A tryptophan on one of the target's strands is the most distinctive residue of this site, where it sits with two phenylalanines among charged side chains and loops. The target is a TfoX-like protein from Glaciihabitans, possibly a single domain of it, and the binder is an 84-residue minibinder.

Target sequence: MTNHEEPSVYYSSLEGRYLAHEGVELVRSLDGPALAFEGSIFAFRRDESLVVKLGADTAASAVTTGHGSAFRSSETHAPPSWILIPFSTADPHRFAHYLERAYEHARSRVL

Starting binder: SPRSLEELLKELRELAKDFDDDDRELMAYPYVGAVVKKRPGRGYAPFADMSEEEAAEILEELIEILRELRRLRRRARRRKRRAQ

Backbone model:
Amino acid sequence: MTNHEEPSVYYSSLEGRYLAHEGVELVRSLDGPALAFEGSIFAFRRDESLVVKLGADTAASAVTTGHGSAFRSSETHAPPSWILIPFSTADPHRFAHYLERAYEHARSRVL
Amino acid sequence: SPRSLEELLKELRELAKDFDDDDRELMAYPYVGAVVKKRPGRGYAPFADMSEEEAAEILEELIEILRELRRLRRRARRRKRRAQ
Repeated sequence: MTNHEEPSVYYSSLEGRYLAHEGVELVRSLDGPALAFEGSIFAFRRDESLVVKLGADTAASAVTTGHGSAFRSSETHAPPSWILIPFSTADPHRFAHYLERAYEHARSRVL
Repeated sequence: SPRSLEELLKELRELAKDFDDDDRELMAYPYVGAVVKKRPGRGYAPFADMSEEEAAEILEELIEILRELRRLRRRARRRKRRAQ
């Protein structure tokens, strides 16, 4: 069962799926390799968590439901649309869900 | 010869015009602190314990990243226009 694998293996599997989409590329960032759609970075891995750029409503919902937290660039500042999603054994589809939301958001921004 | 921090910050500010606030904050916030150092009382200053040479290296890397993202955005827009 894929939900018993290490979170980094889980992320790599999902990453490969998105790289097969037209317009999706792995790009360099200061936080390491990141998924981008047509030059808009939308996701990368941080340790055993997924970091994603979400639409404002989705980002707020992720925080209020306890699925994730604001991805902090410092103790005093956290960009509101970037959300850190911890790996969840209780909800093994959570990475896939938020990665898809981030991809949809990236696509909507480059229209 | 290496560019000065002032020259690098100028280029970074020009490139940043093509990116939204959250993208700038993610990719550059620890390093935008170097940009904001000249305006005390604002934000975090991650360059506080960093040499000028180290700061320049990070700014050059960030500029390269932003140039590549801008190139990808421009390429995608050109492909869409040709497809119409």

All structures and outcomes here come from computed predictions, not from measurements. Residues belong to the binder unless marked as the target's.

At the start, helix 2 sets L26 against that aromatic group, target F44, F71 and W82, while D20 and D23 form salt bridges with target K53 and R109. Helix 3 lies across target residues 27–30 and G39. Each variant is built on the incumbent, the best design so far, and compared with it.

## Variant 1

The predicted effect of E61I+E64M+R73N+K80R is that binding gets much weaker. In the starting design, E61 rests on target L30, E64 grazes target R28, R73 hydrogen-bonds to the backbone of target G39, and K80 pairs with target E38. The shorter asparagine may not reach that backbone, but the variant has no reliable pose in which to check.

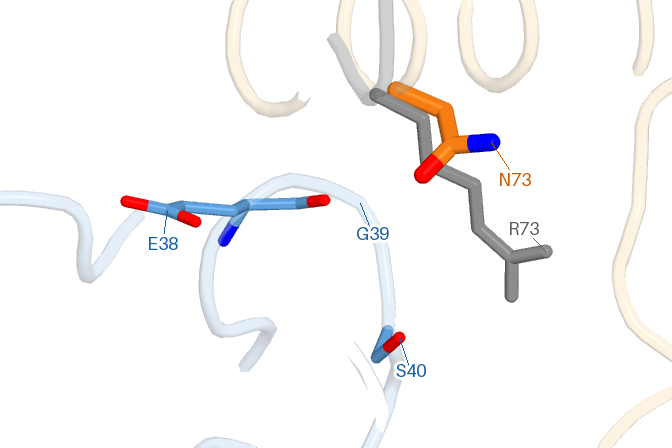
R73N near target E38, G39 and S40, laid onto the earlier pose, with the old side chain gray, the new one orange and target residues blue. These views use one predicted model apiece and draw its polar contacts as dashes; the text counts only contacts that most of the models share.

## Variant 2

Following L26V+M27H+G33E+L72M, the complex is predicted to show improved binding. V26 keeps the aromatic contacts and adds a backbone hydrogen bond to target R72. H27 lies against target I41, F44 and W82, where methionine made only glancing contact. M72 extends from target G39 to target E25 and V27, while E33 finds no steady partner. Broader packing plausibly helps, though no edit is isolated. All four carry forward in the new incumbent.

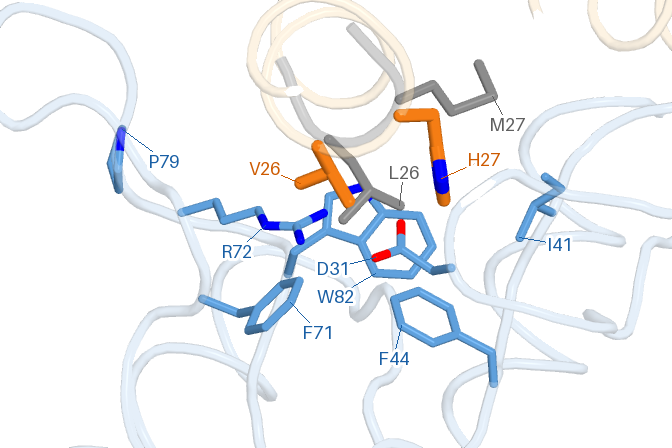
L26V and M27H with target I41, F44, F71, R72 and W82.

## Variant 3

The binder with E25L+V26Y+P30D+L69N is expected to bind far less avidly than the incumbent. The pose shifts: L25 lacks the hydrogen bond to target H77, Y26 leaves the aromatic group, and D30 loses proline's contact with target R72. N69 only brushes target V27, G39 and I41, where leucine was well seated. Tyrosine may be too bulky, and asparagine too polar, for these hydrophobic surfaces.

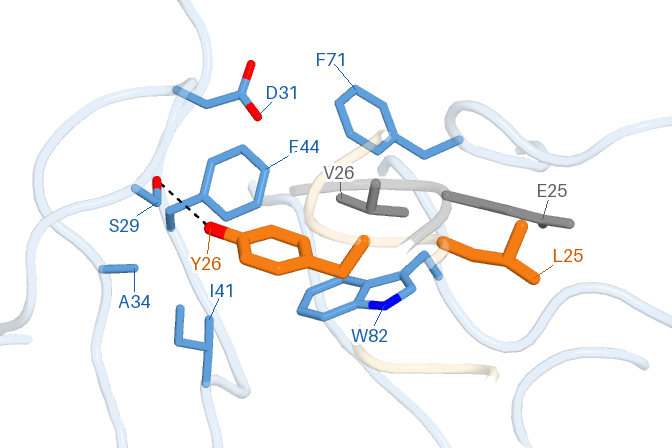
V26Y and E25L near target I41, F44, F71 and W82.

## Variant 4

With D22S+D23Y+R73H+R79Q, binding is predicted to be severely compromised. S22 loses the hydrogen bond to target S81, and Y23 trades its bonds to target K53 and W82 for contact with target G39. H73 no longer holds that glycine's backbone, and position 79 stays out of contact. The binder moves and D20 also loses target K53, suggesting that the aspartates help anchor it.

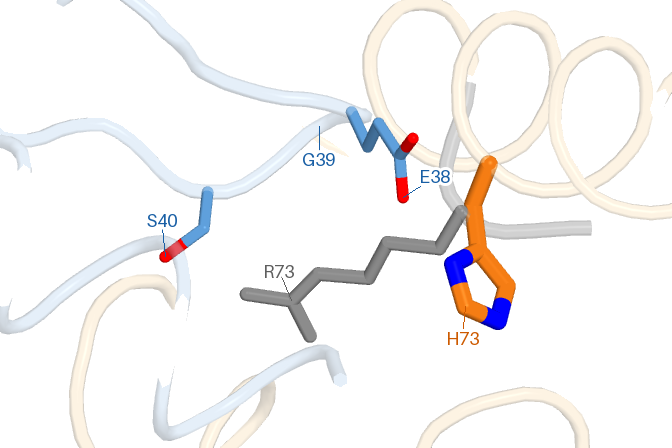
R73H beside target E38, G39 and S40.

## Variant 5

The predicted affinity of V26A+H27Q+D49G+K80G comes out behind the incumbent's. In a shifted pose, neither A26 nor Q27 holds the aromatic group. G80 gives up lysine's salt bridge to target E38 and its contacts with target V110 and L111. Position 49, in a loop, has no steady contact either way. Weakening two separate patches probably accounts for the loss.

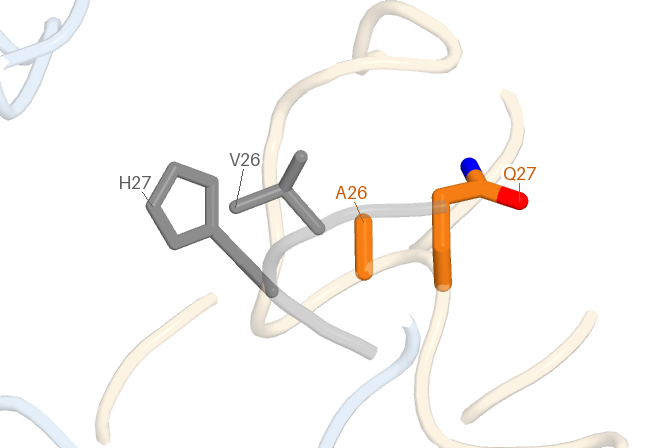
V26A and H27Q, with the old binder laid onto the new pose and no target residue close enough to draw.

## Variant 6

Next is H27F+P30Y+I65S+R73N, and the predicted verdict is a large loss. The binder repositions, leaving F27 and Y30 without the contacts of histidine and proline. S65 swaps packing along target R28, S29 and L30 for one hydrogen bond to the backbone, and N73 loses its bond to target G39. Larger rings evidently do not guarantee more packing.

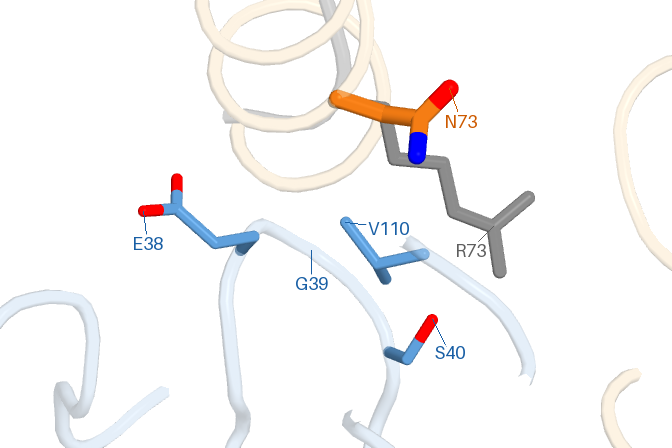
R73N near target E38, G39, S40 and V110.

## Variant 7

The expected effect of D20F+D23A+E25K+Y31N is a steep fall in binding, and the model cannot place this variant with confidence. The edits remove both aspartates facing target K53, the glutamate bonded to target H77, and the tyrosine that meets target L30 and D31. Losing the acids opposite a basic patch is a plausible cause, but the edits cannot be separated.

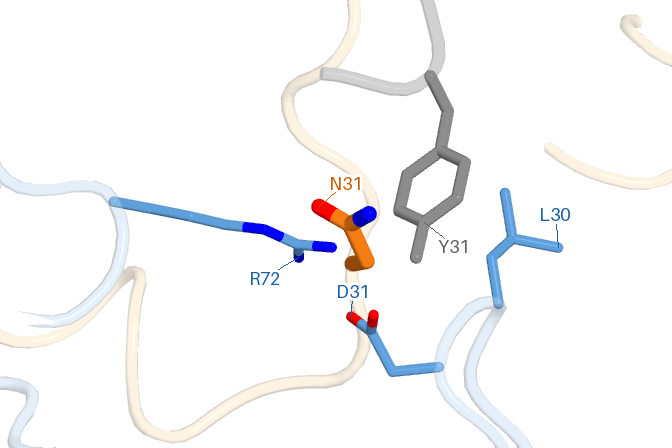
Y31N laid onto the earlier pose near target L30, D31 and R72.

## Variant 8

Following M72F alone, the modelled complex shows badly impaired binding. Methionine spans target E25, V27 and G39, whereas phenylalanine keeps only the valine. A new salt bridge from E68 to target R28 does not compensate. This spot on helix 3 seems to suit a flexible aliphatic chain better than a rigid ring.

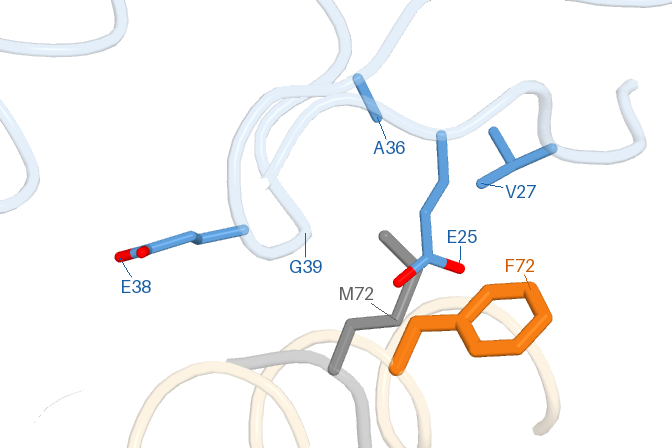
M72F with target E25, V27, A36, E38 and G39.

## Variant 9

The binder with E25K+Y31D+L62I+I65V is expected to bind much less avidly than the incumbent. K25 and D31 have no steady contacts, so the bonds to target H77 and D31 go. I62 still meets target L30, but V65 retains only target S29. Thinner cover over target L30 may matter, as may placing an aspartate near the target's own D31.

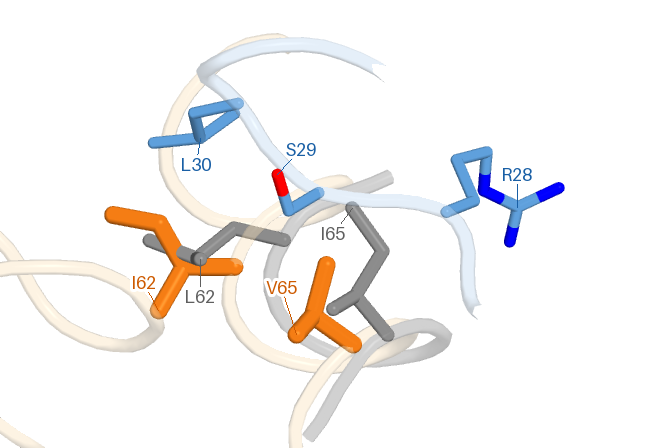
I65V and L62I against target R28, S29 and L30.

## Variant 10

If E25T+V26A+E61P+R73Y were made, binding would be expected to suffer greatly. No dependable pose emerges. The replaced residues contact target H77, the aromatic group, target L30 and target G39, respectively. Proline lacks the backbone NH that a helix uses for hydrogen bonding, so P61 could also distort helix 3.

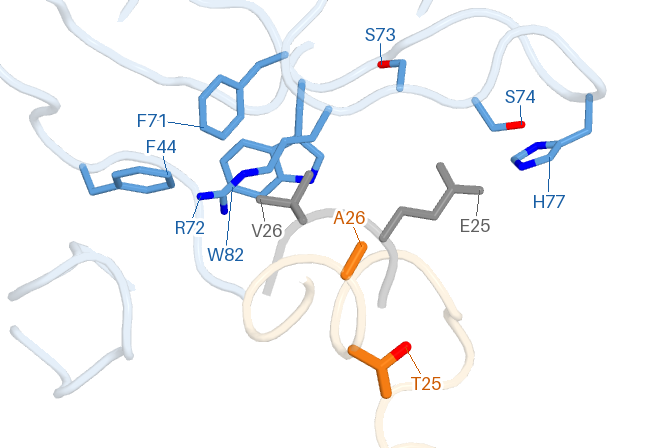
V26A and E25T laid onto the earlier pose near target F44, F71, H77 and W82.

## Variant 11

In predicted affinity, D22E+Y31F+L62F+R75H comes out far behind the incumbent. E22 actually adds contacts along target P79, P80 and S81, and both phenylalanines touch target L30. However, F31 lacks the hydroxyl that bonded to target D31, H75 loses the salt bridge to target E25, and E61 and I65 slip off target L30. These losses apparently outweigh the additions.

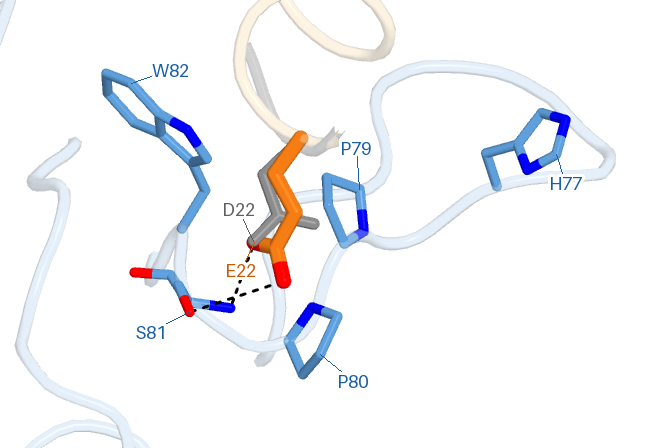
D22E beside target P79, P80, S81 and W82.

## Variant 12

For E25A, the predicted verdict is neutral. The hydrogen bond to target H77 disappears, but alanine nestles against target H77 and P79, and its backbone bonds to target S73. D22 and V26 also reach target P79, while V26 loses its bond to target R72. The glutamate therefore looks dispensable. With no clear gain, the incumbent stays.

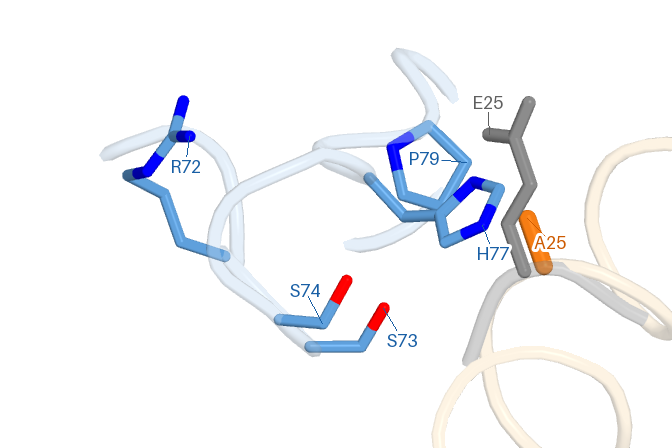
E25A with target S73, H77 and P79.

## Variant 13

E25S+H27K+I65N+R75S is predicted to weaken binding greatly, and the variant's placement is uncertain. Besides replacing the glutamate at target H77, it puts a charge against target I41, F44 and W82, makes the side chain over target L30 polar, and removes the arginine paired with target E25. Given variant 12, those three changes are the likelier causes.

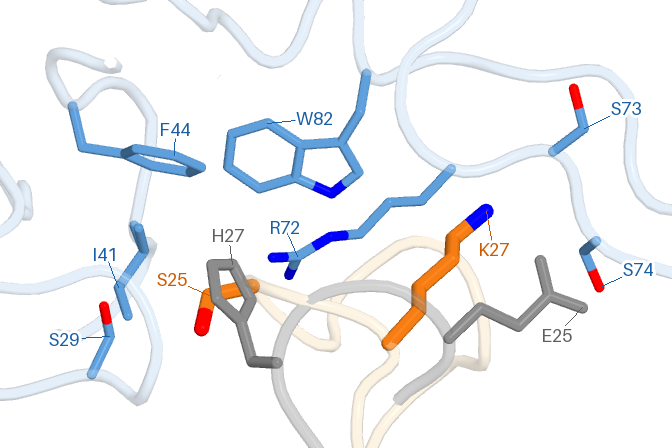
H27K and E25S laid onto the earlier pose near target I41, F44, S73 and W82.

## Variant 14

Following V26A+H27L+E61Q+R73Q, predicted binding is essentially unchanged. A26 keeps only target W82, and L27 holds target I41 and W82. Q61 drifts from target L30, Q73 preserves the bond to target G39, and D22 gains contacts at target P79–S81. Unlike in variant 5, alanine is tolerated, perhaps because its neighbor is hydrophobic and K80 remains. The edits are not kept.

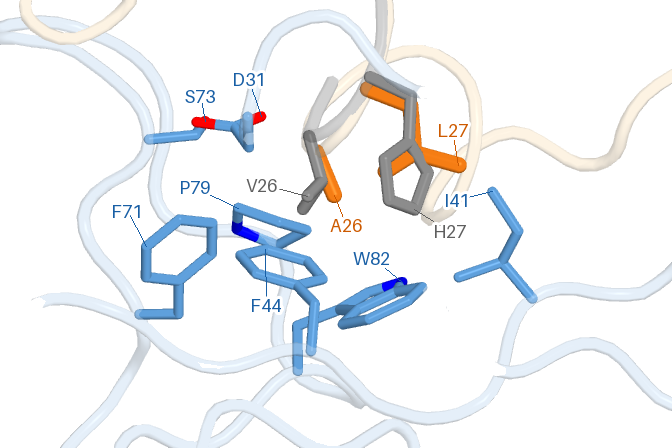
V26A and H27L with target I41, F44, F71 and W82.

## Variant 15

The binder with V26L+A28I+A34G+R73Q is predicted to bind less avidly than the incumbent. L26 covers the aromatic group and target P79 but lacks the bond to target R72, and H27 loses target F44. Q73 again holds target G39, while positions 28 and 34 make no steady contact. Leucine might crowd H27, or glycine might loosen helix 2; the contacts do not settle it.

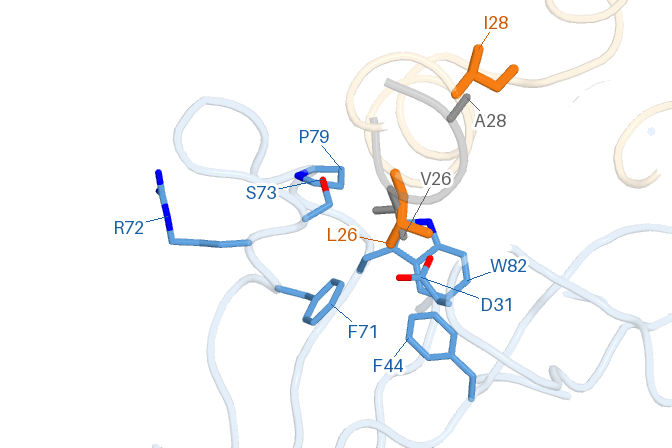
V26L and A28I near target F44, F71, P79 and W82.

## Variant 16

With E25K alone, binding is expected to improve. Lysine replaces the hydrogen bond to target H77 with packing on target H77 and P79 and a backbone bond to target S73. D23 regains its salt bridge to target R109, though V26 loses its bond to target R72. Alanine makes similar local contacts without a gain, so length or charge may contribute. Variants 7 and 9 also contain E25K, which points to their other edits as the trouble. This becomes the incumbent.

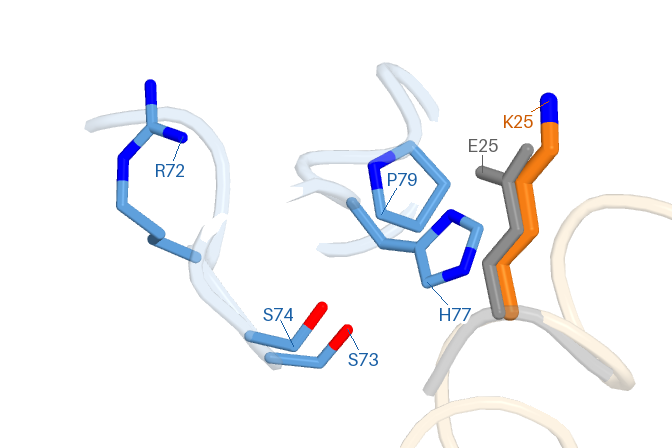
E25K with target S73, H77 and P79.

## Variant 17

Set against the new incumbent, the predicted affinity of Y29L+E33Q+E61N+A76R comes out behind. L29 keeps tyrosine's contact with target H77. By now E33 hydrogen-bonds to target T76 and H77, and E61 forms a salt bridge with target R28; the amides lose these interactions. R76 reaches beyond target E38 to target V110, but K80 loses its salt bridge. The missing polar links probably outweigh that extra reach.

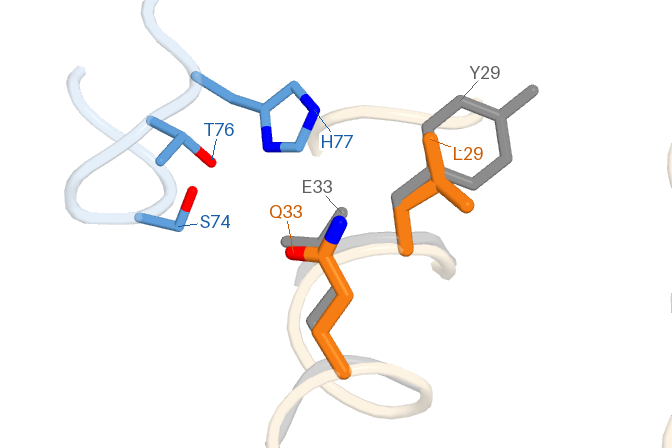
E33Q and Y29L near target S74, T76 and H77.

## Variant 18

K25L+V26P+E33R+L62Y draws a predicted verdict of heavy loss. The pose changes, taking L25 from target H77 and P79 over to target S29 and I41. P26 leaves the aromatic group and R33 loses glutamate's hydrogen bonds, although Y62 still touches target L30. Proline may disturb helix 2 just where it meets the target.

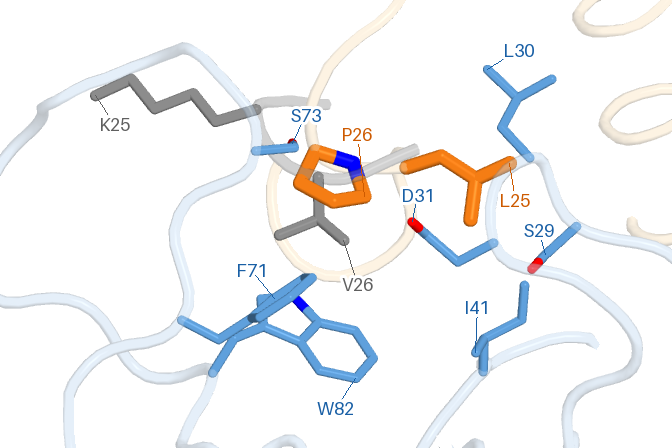
V26P and K25L near target S29, D31, I41, F71 and W82.

## Variant 19

The effect of D23N+E33D+L69P+M72Q is predicted to be much weaker binding, with no trustworthy pose. N23 removes the charge facing target K53 and R109, and D33 shortens the reach toward target T76 and H77. P69 and Q72 replace the hydrophobic pair over target V27 and G39, with proline also threatening helix 3. Any of these could contribute.

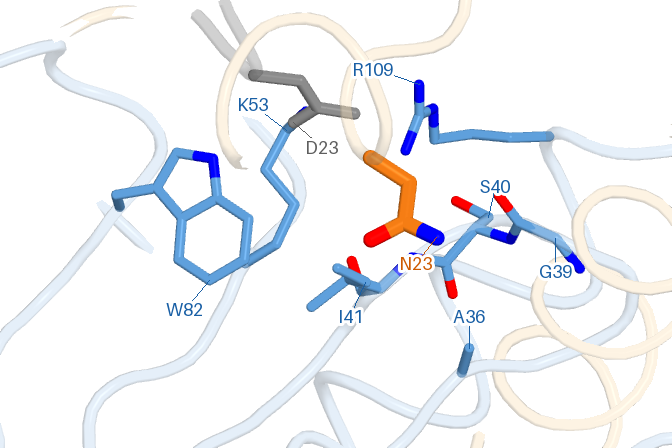
D23N laid onto the earlier pose near target K53, W82 and R109.

## The resulting design

The best design overall is variant 16, which carries E25K+L26V+M27H+G33E+L72M. It has a confidently modelled interface and is predicted to bind far better than the start.

Final binder: SPRSLEELLKELRELAKDFDDDDRKVHAYPYVEAVVKKRPGRGYAPFADMSEEEAAEILEELIEILRELRRMRRRARRRKRRAQ

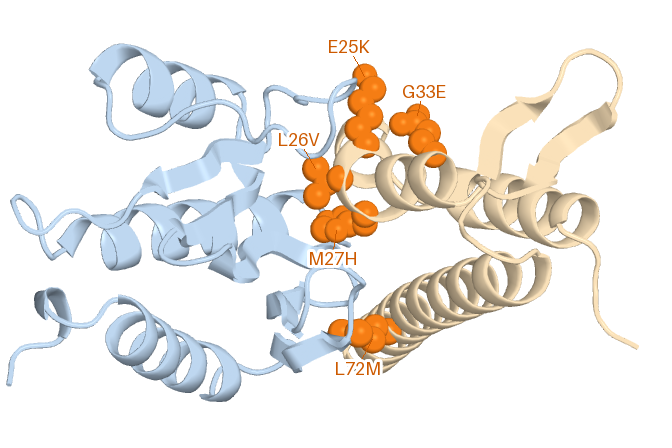
The final complex, with the target pale blue, the binder pale orange and side chains that differ from the start as orange spheres.

## What the target wants

On helix 2, the predictions favor compact packing against target I41, F44, F71 and W82. V26 with H27 does best, and A26 with L27 is tolerated. Position 25 prefers lysine to glutamate beside target H77 and P79. Around this core, the favored design keeps D20 and D23 opposite target K53 and R109, D22 at target S81, Y31 at target L30 and D31, and E33 at target T76 and H77.

On helix 3, the predictions favor aliphatic L62, I65, L69 and M72 over target V27–L30 and G39, flanked by complementary charges: E61 for target R28, R75 for target E25 and K80 for target E38. Arginine or glutamine at 73 can reach target G39.

The clearest thing to avoid is phenylalanine at 72. Prolines introduced into the helices, bulky aromatics at 26 or 27, polar residues at 65 or 69, and loss of the charge at 20 or 23 also accompany poor predictions, though only in combined edits, so their individual costs remain uncertain.